# Designing a nanobody against a bacterial polyketide cyclase

The target is a bacterial polyketide cyclase: MTDRDDIIDVLVRYATGIDRRDWPLFRTVFTEDCVLDYGEIGSWDGVDAVTEFMEQTHAMAGHTLHRMSNHAITVAGDTATARTYIDALVLAQNNNSGVNAVGFYDDELVRTGHGWHISRRKFTPVRVVGV

The starting nanobody, numbered sequentially like the target: QVQLQESGGGLVQAGGSLRLSCAVSGSSLGRYIMDWYRQAPGKQRELVASLFLYLPIYYADSVKGRFTITRDNAKNTVYLQMNSLKPEDTAVYYCHARTNSRGRRYPREEYWGQGTQVTVSS

Backbone model:
Amino acid sequence: MTDRDDIIDVLVRYATGIDRRDWPLFRTVFTEDCVLDYGEIGSWDGVDAVTEFMEQTHAMAGHTLHRMSNHAITVAGDTATARTYIDALVLAQNNNSGVNAVGFYDDELVRTGHGWHISRRKFTPVRVVGV
Amino acid sequence: QVQLQESGGGLVQAGGSLRLSCAVSGSSLGRYIMDWYRQAPGKQRELVASLFLYLPIYYADSVKGRFTITRDNAKNTVYLQMNSLKPEDTAVYYCHARTNSRGRRYPREEYWGQGTQVTVSS
Repeated sequence: MTDRDDIIDVLVRYATGIDRRDWPLFRTVFTEDCVLDYGEIGSWDGVDAVTEFMEQTHAMAGHTLHRMSNHAITVAGDTATARTYIDALVLAQNNNSGVNAVGFYDDELVRTGHGWHISRRKFTPVRVVGV
Repeated sequence: QVQLQESGGGLVQAGGSLRLSCAVSGSSLGRYIMDWYRQAPGKQRELVASLFLYLPIYYADSVKGRFTITRDNAKNTVYLQMNSLKPEDTAVYYCHARTNSRGRRYPREEYWGQGTQVTVSS
């Protein structure tokens, strides 16, 4: 597989980990010392911090669906950048209402002996609406 | 220094309504997940509602359809509208704020208000 294909698989694993509540899988997406900036949602230093937040906030949710698309990826040796369009649906436990957030992830990635990992992410919201 | 100030409690007849307010000072409301808790005499404090912009609003089953949590960013205030009140809703109601961010640059922050008494008479 190409580096581009491998990076897209990392991005899909992020969505799969959250939507299946597979937190061990979710953790494989990031470097241990990753830095995430989600603006008003929050900011996290390290994979432990972001995993704790995601687990806590999704424990009270119903169905969720994170769709990743329109990948703009640039690879330079063992580093890469990616812009991804994100469309996230997070329903309440009864699945009758929820939140839909759309925006961009701007990621920096590094390749290690264990594959590609996100080392830095910024989430830029375009719109967040109740559904 | 972050402070939470509840107001709007009181005595009300069953079937009535009250609106609680929680004014946040010393920081922006948007930095926090905002909760309402309540504690009846002899009982443990229980989560009533939780509001965060990017997540579905949470309500305890005992209050769903009767209570509504909202926010006013201009006033830096969170509200709990309580309708169709029951004697079982009698409690001290507490506003609670907690940070979403975590890590070396983002210590955990948690703040409680002093509480406001709600008494529902039958």

All structures and outcomes here are computed rather than measured, so they may not reflect real binding.

## CDR1 and CDR2 around the target's Glu40 and Ile41

Is predicted binding enhanced by serine in place of the binder's Gly30? Yes, and this variant becomes the current lead. Like glycine, serine only grazes the target's Glu40 from CDR1. Elsewhere, the binder's Arg102 gains a salt bridge to target Glu52, while its Asn100 leaves target Phe53. Any benefit is probably indirect, perhaps from a less flexible loop.

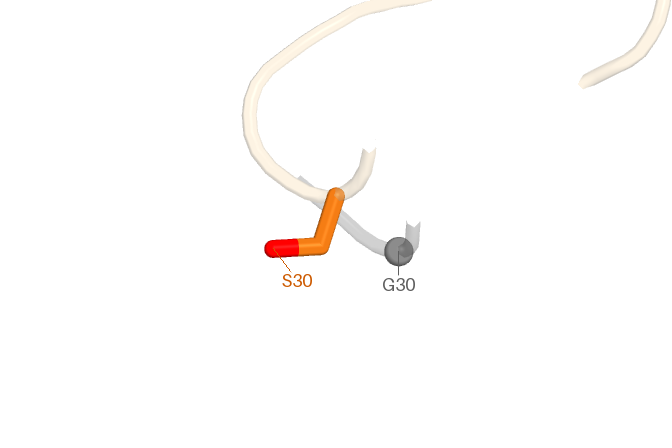
Serine in place of Gly30, with no target residue near enough to draw; close-ups show old side chains gray, new ones orange and target residues blue. Dashes in these pictures mark polar contacts in a single prediction; the text follows the consensus of the predictions, so the two can differ.

What is the verdict on glutamate in place of Phe52, in the binder's CDR2? It is predicted to be highly detrimental. Phenylalanine rests against the target's Ile41 and Phe53, whereas the glutamate variant cannot be placed reliably on the target. This greasy patch probably suits an aromatic ring far better than a charge.

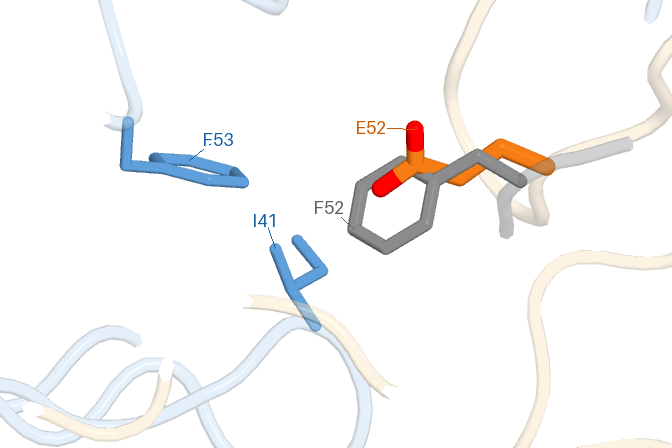
Glutamate in place of Phe52, with target Ile41 and Phe53.

Should lysine in place of the binder's Leu55 be kept or cut? Cut; predicted binding worsens sharply. Both CDR2 side chains lie against the target's Thr57, but the binder's Asn100 loses its hydrogen bond to the target's Glu40 backbone, and Arg102 loses its salt bridge. The cost may come from moving a charge into a site that suits a hydrocarbon.

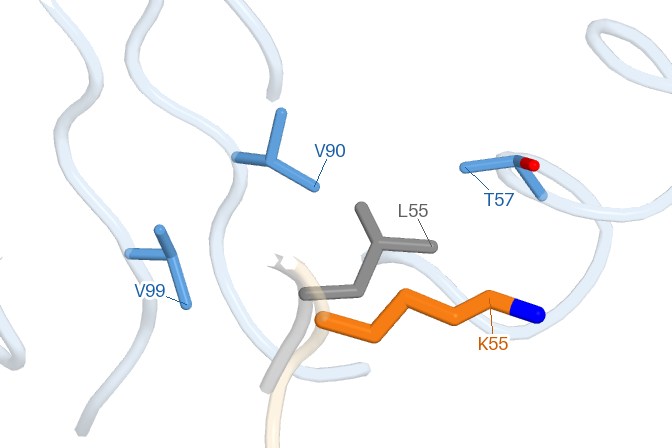
Lysine in place of Leu55, with target Thr57, Val90 and Val99.

Does tryptophan in place of the binder's Leu53 enhance predicted binding? No, it diminishes it. Leucine has no consistent partner here, while tryptophan reaches from CDR2 to the target's Ile41 and Val128. However, the binder's Pro56 loses target Val99, and Asn100 again loses its bond to Glu40. The bulky ring may gain contact at its neighbors' expense.

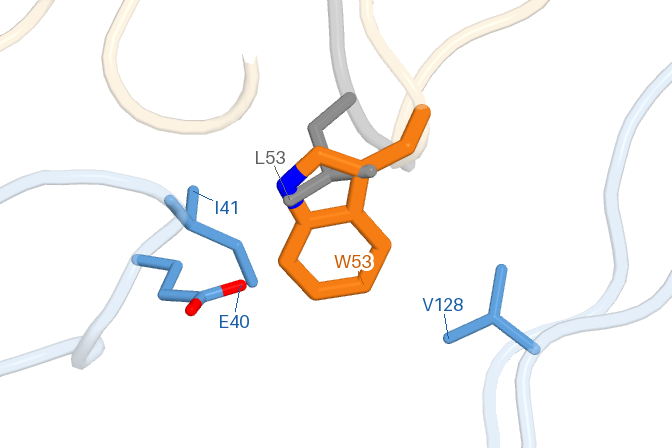
Tryptophan in place of Leu53, with target Glu40, Ile41 and Val128.

## The target's strands, from Asp45 to Gly130

How does glycine fare in place of Arg105, in the binder's CDR3? The prediction is that it is detrimental. Arginine holds the target's Asp45 through a salt bridge, a backbone hydrogen bond and close packing. Glycine hardly reaches it, suggesting that this acidic residue favors a long, positive partner.

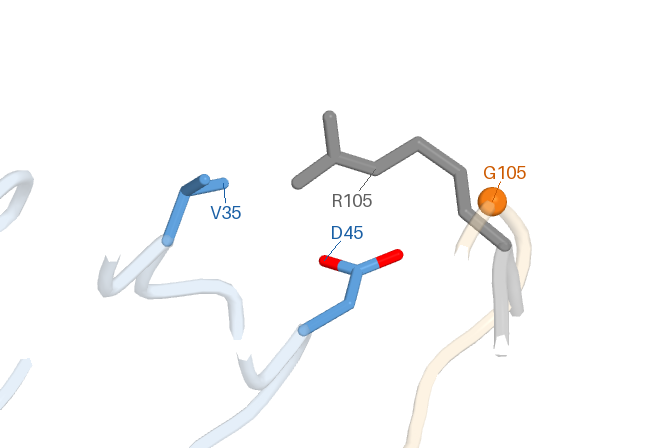
Glycine in place of Arg105, with target Val35 and Asp45.

Is threonine in place of the binder's Pro56 worth keeping? It is a toss-up; predicted binding is flat, so proline stays. Proline nestles CDR2 against the target's Val90, Leu91, Ala92, Gly98 and Val99, while threonine merely brushes Met60. The binder shifts, bringing its Tyr54 onto target Val99, Val129 and Gly130, which may offset the loss.

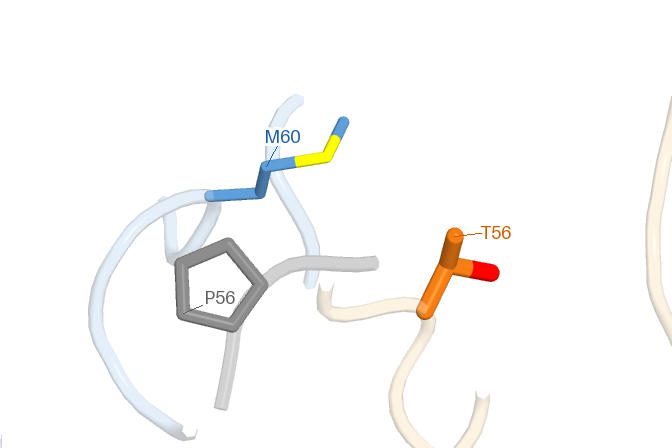
Threonine in place of Pro56, with target Met60 and the old binder laid onto the new pose.

Is binding expected to improve with glycine in place of the binder's Ser101? No, it is greatly diminished. Serine, in CDR3, sits against the target's Ser43 and hydrogen-bonds to its backbone. With glycine, no dependable binding arrangement emerges. Losing the hydroxyl and loosening the loop could both unsettle its pairing with this strand.

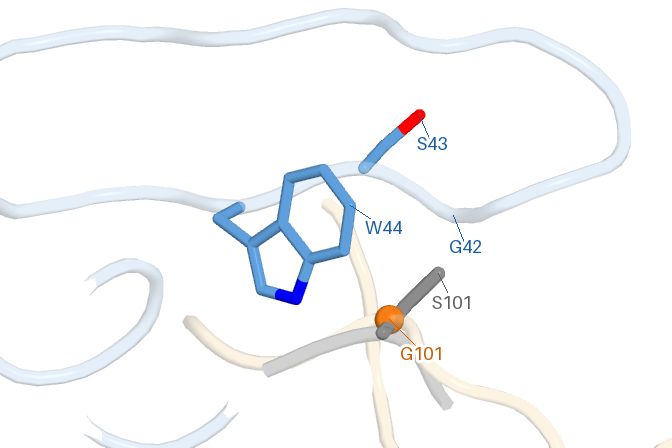
Glycine in place of Ser101, with target Gly42, Ser43 and Trp44.

And the verdict on lysine in place of the binder's Tyr58? It is predicted to be beneficial, and becomes the current lead. Tyrosine leans from CDR2 on the target's Met60 and Gln93, whereas lysine only skims Met60. The binder repositions, giving up some CDR2 contacts while its Ser28, Ser30 and Arg31 gather around target Glu40, Ser28 with a hydrogen bond. The gain seems to come from this new seating more than from lysine's own contacts.

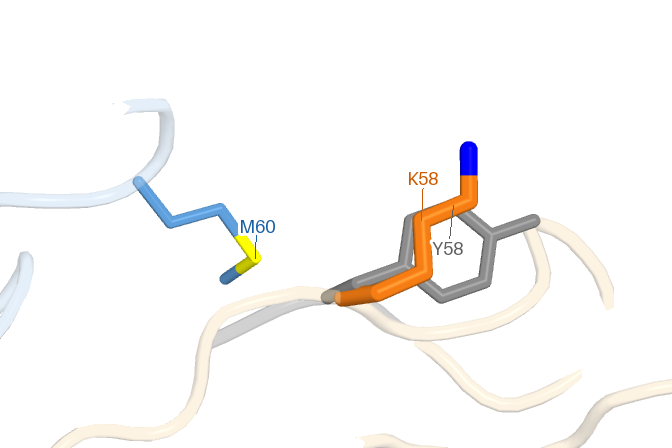
Lysine in place of Tyr58, with target Met60 and the old binder laid onto the new pose.

Keep or cut aspartate in place of the binder's Tyr54? Keep; predicted binding improves, making this the current lead. Tyrosine spreads from CDR2 over the target's Val99, Val129 and Gly130. Aspartate retains only Gly130 but hydrogen-bonds to its backbone, and the binder's Leu53 takes over from Leu55 against Val99. A well-placed polar bond may be worth more here than broad contact.

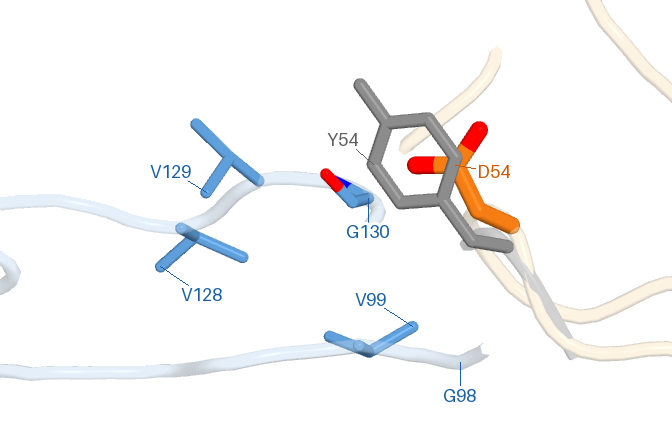
Aspartate in place of Tyr54, with target Gly98, Val99, Val128, Val129 and Gly130.

## CDR3 and CDR1 along the target's Glu40 to Gln56

Is predicted binding enhanced by lysine in place of the binder's Arg102? No, it is essentially unaltered, and arginine stays. Both residues pair their CDR3 backbone with that of the target's Ser43 and Asp45. Lysine also touches target Ala49 and forms a salt bridge with Glu52, to no evident benefit, so the backbone pairing probably matters more.

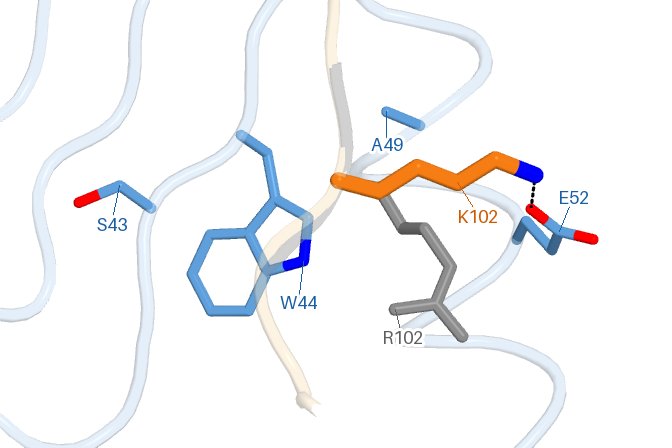
Lysine in place of Arg102, with target Ser43, Trp44, Ala49 and Glu52.

What about lysine in place of Arg104, also in the binder's CDR3? The predicted effect is neutral, and the current lead stands. Either side chain makes only glancing contact with the target's Asp45, so exchanging one positive charge for another likely disturbs little.

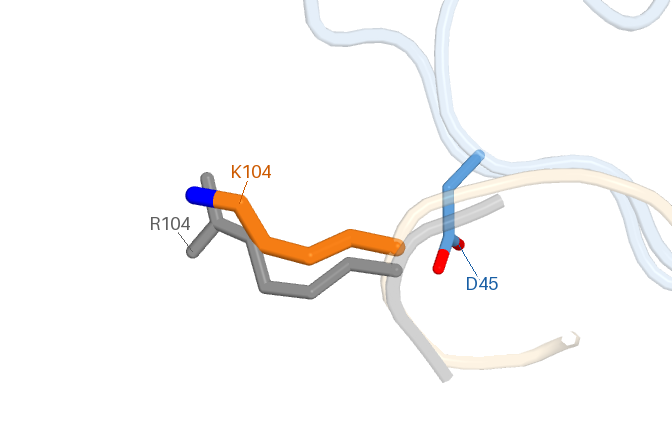
Lysine in place of Arg104, with target Asp45.

What is the call on aspartate in place of the binder's Arg31? Cut; predicted binding is much worse. Arginine lies against the target's Glu40, but aspartate makes no lasting contact, and its CDR1 neighbors Ser28 and Ser30 let go of Glu40 too. Repulsion between the acids plausibly pushes the loop away.

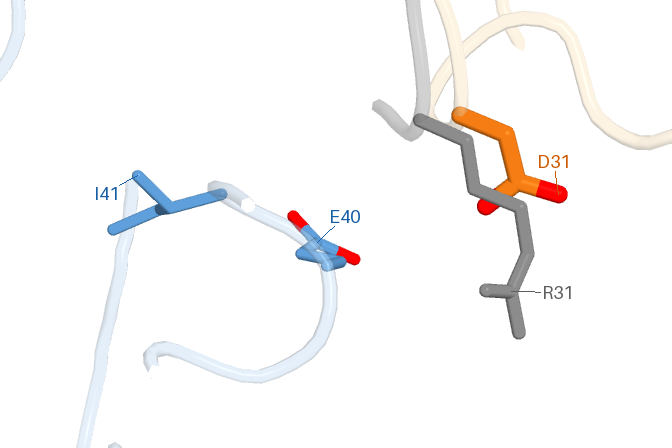
Aspartate in place of Arg31, with target Glu40 and Ile41.

Does phenylalanine in place of the binder's Arg98 strengthen predicted binding? No, it is about the same, so the change is dropped. Arginine, in CDR3, just brushes the target's Gln56, and phenylalanine finds no regular partner. Although the binder's Ile33 and Arg102 pick up contacts, position 98 itself appears peripheral.

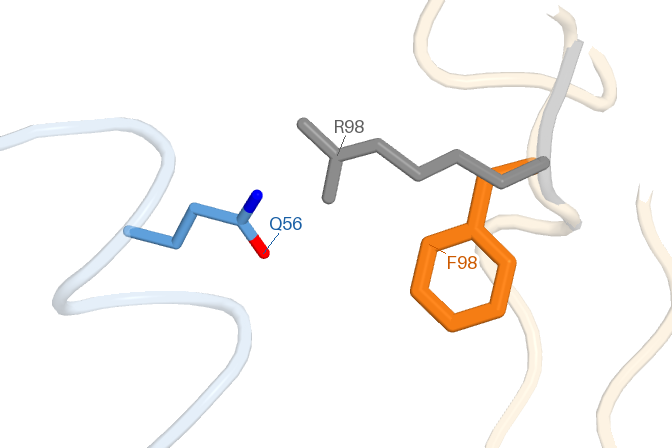
Phenylalanine in place of Arg98, with target Gln56.

How does lysine fare in place of the binder's Ser30? It is neutral in the prediction, so serine remains. Both touch the target's Glu40, and lysine adds a salt bridge. The binder's Ser28 loses its hold on that same glutamate, however, so CDR1 may simply be trading one interaction for another.

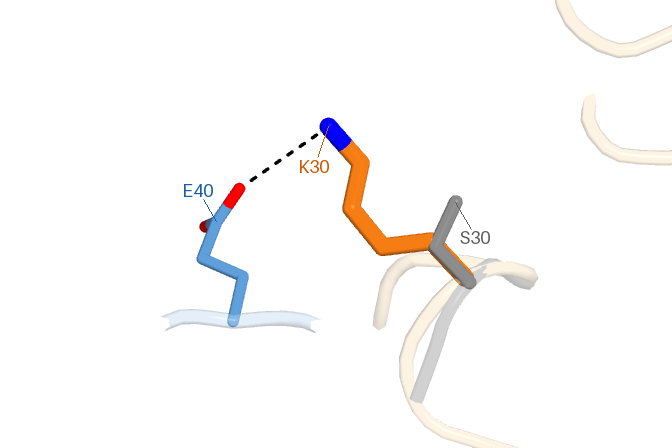
Lysine in place of Ser30, with target Glu40.

Should phenylalanine in place of the binder's Ser101 be kept? No; predicted binding worsens. The ring settles against the target's Gly42, giving up serine's hydrogen bond to Ser43. The binder's Asn100 gains backbone pairing with Ser43, but Ser28 and Ser30 lose target Glu40. Together with the glycine variant, this suggests the site needs serine's small size and hydroxyl.

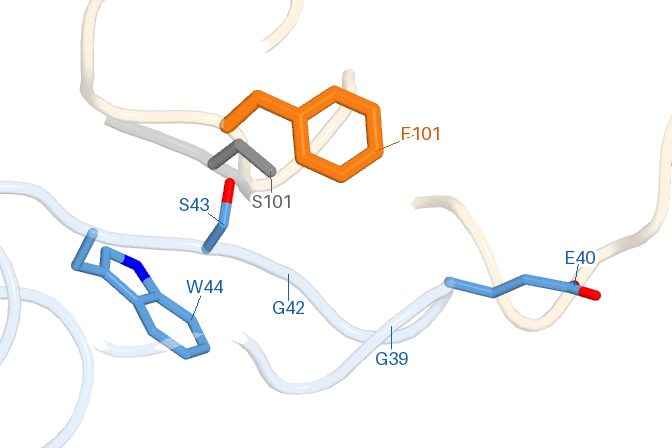
Phenylalanine in place of Ser101, with target Gly39, Glu40, Gly42, Ser43 and Trp44.

Is predicted binding enhanced by lysine in place of the binder's Arg31? No, it is essentially unaltered, and arginine is retained. Lysine likewise rests against the target's Glu40, though the binder's Ser28 sits less closely. Given the aspartate result, a long, positive side chain seems to matter more than which one is used.

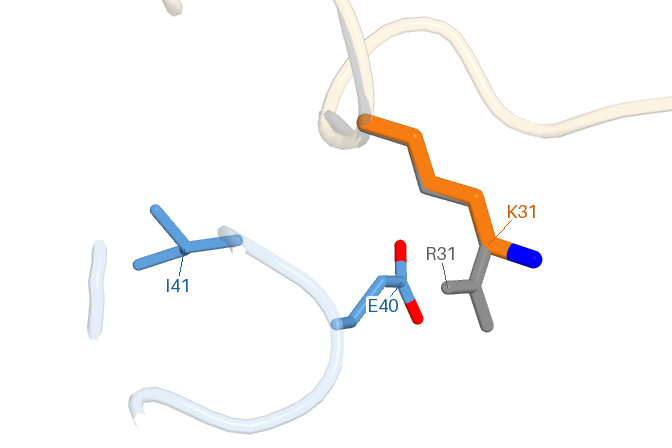
Lysine in place of Arg31, with target Glu40 and Ile41.

## The interface as a whole

The best design carries serine in place of Gly30, aspartate in place of Tyr54 and lysine in place of Tyr58. It is predicted to bind far better than the starting nanobody, with a confidently modelled interface.

Its sequence is: QVQLQESGGGLVQAGGSLRLSCAVSGSSLSRYIMDWYRQAPGKQRELVASLFLDLPIKYADSVKGRFTITRDNAKNTVYLQMNSLKPEDTAVYYCHARTNSRGRRYPREEYWGQGTQVTVSS

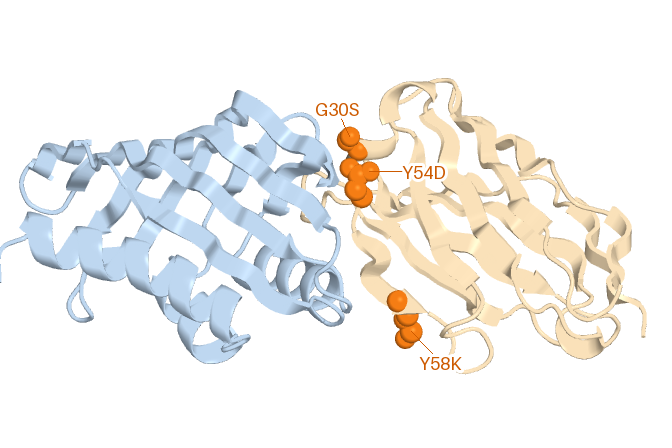
The final complex, with the target pale blue, the binder pale orange and side chains that differ from the start as orange spheres.

The predictions favor a CDR3 that runs along the target's Ile41 to Asp45, hydrogen-bonded through binder residues Asn100 to Arg102. It does best with serine at 101 and with arginine at 105 facing target Asp45. In CDR1, they favor Ser28 and Ser30 beside target Glu40, with arginine or lysine at 31.

In CDR2, the modelled interface calls for hydrophobic side chains: Phe52 against target Ile41, Phe53 and Thr57, Leu53 against Val99, and Leu55 against Val90 and Ala92. Aspartate at binder position 54 suits the target's Gly130 backbone, and lysine at 58 seems to help through the overall seating.

The predictions argue against glutamate at binder position 52, lysine at 55, tryptophan at 53, an acid at 31, glycine at 101 or 105, and a bulky ring at 101. Added contacts alone, even salt bridges, are not expected to guarantee tighter binding to this target.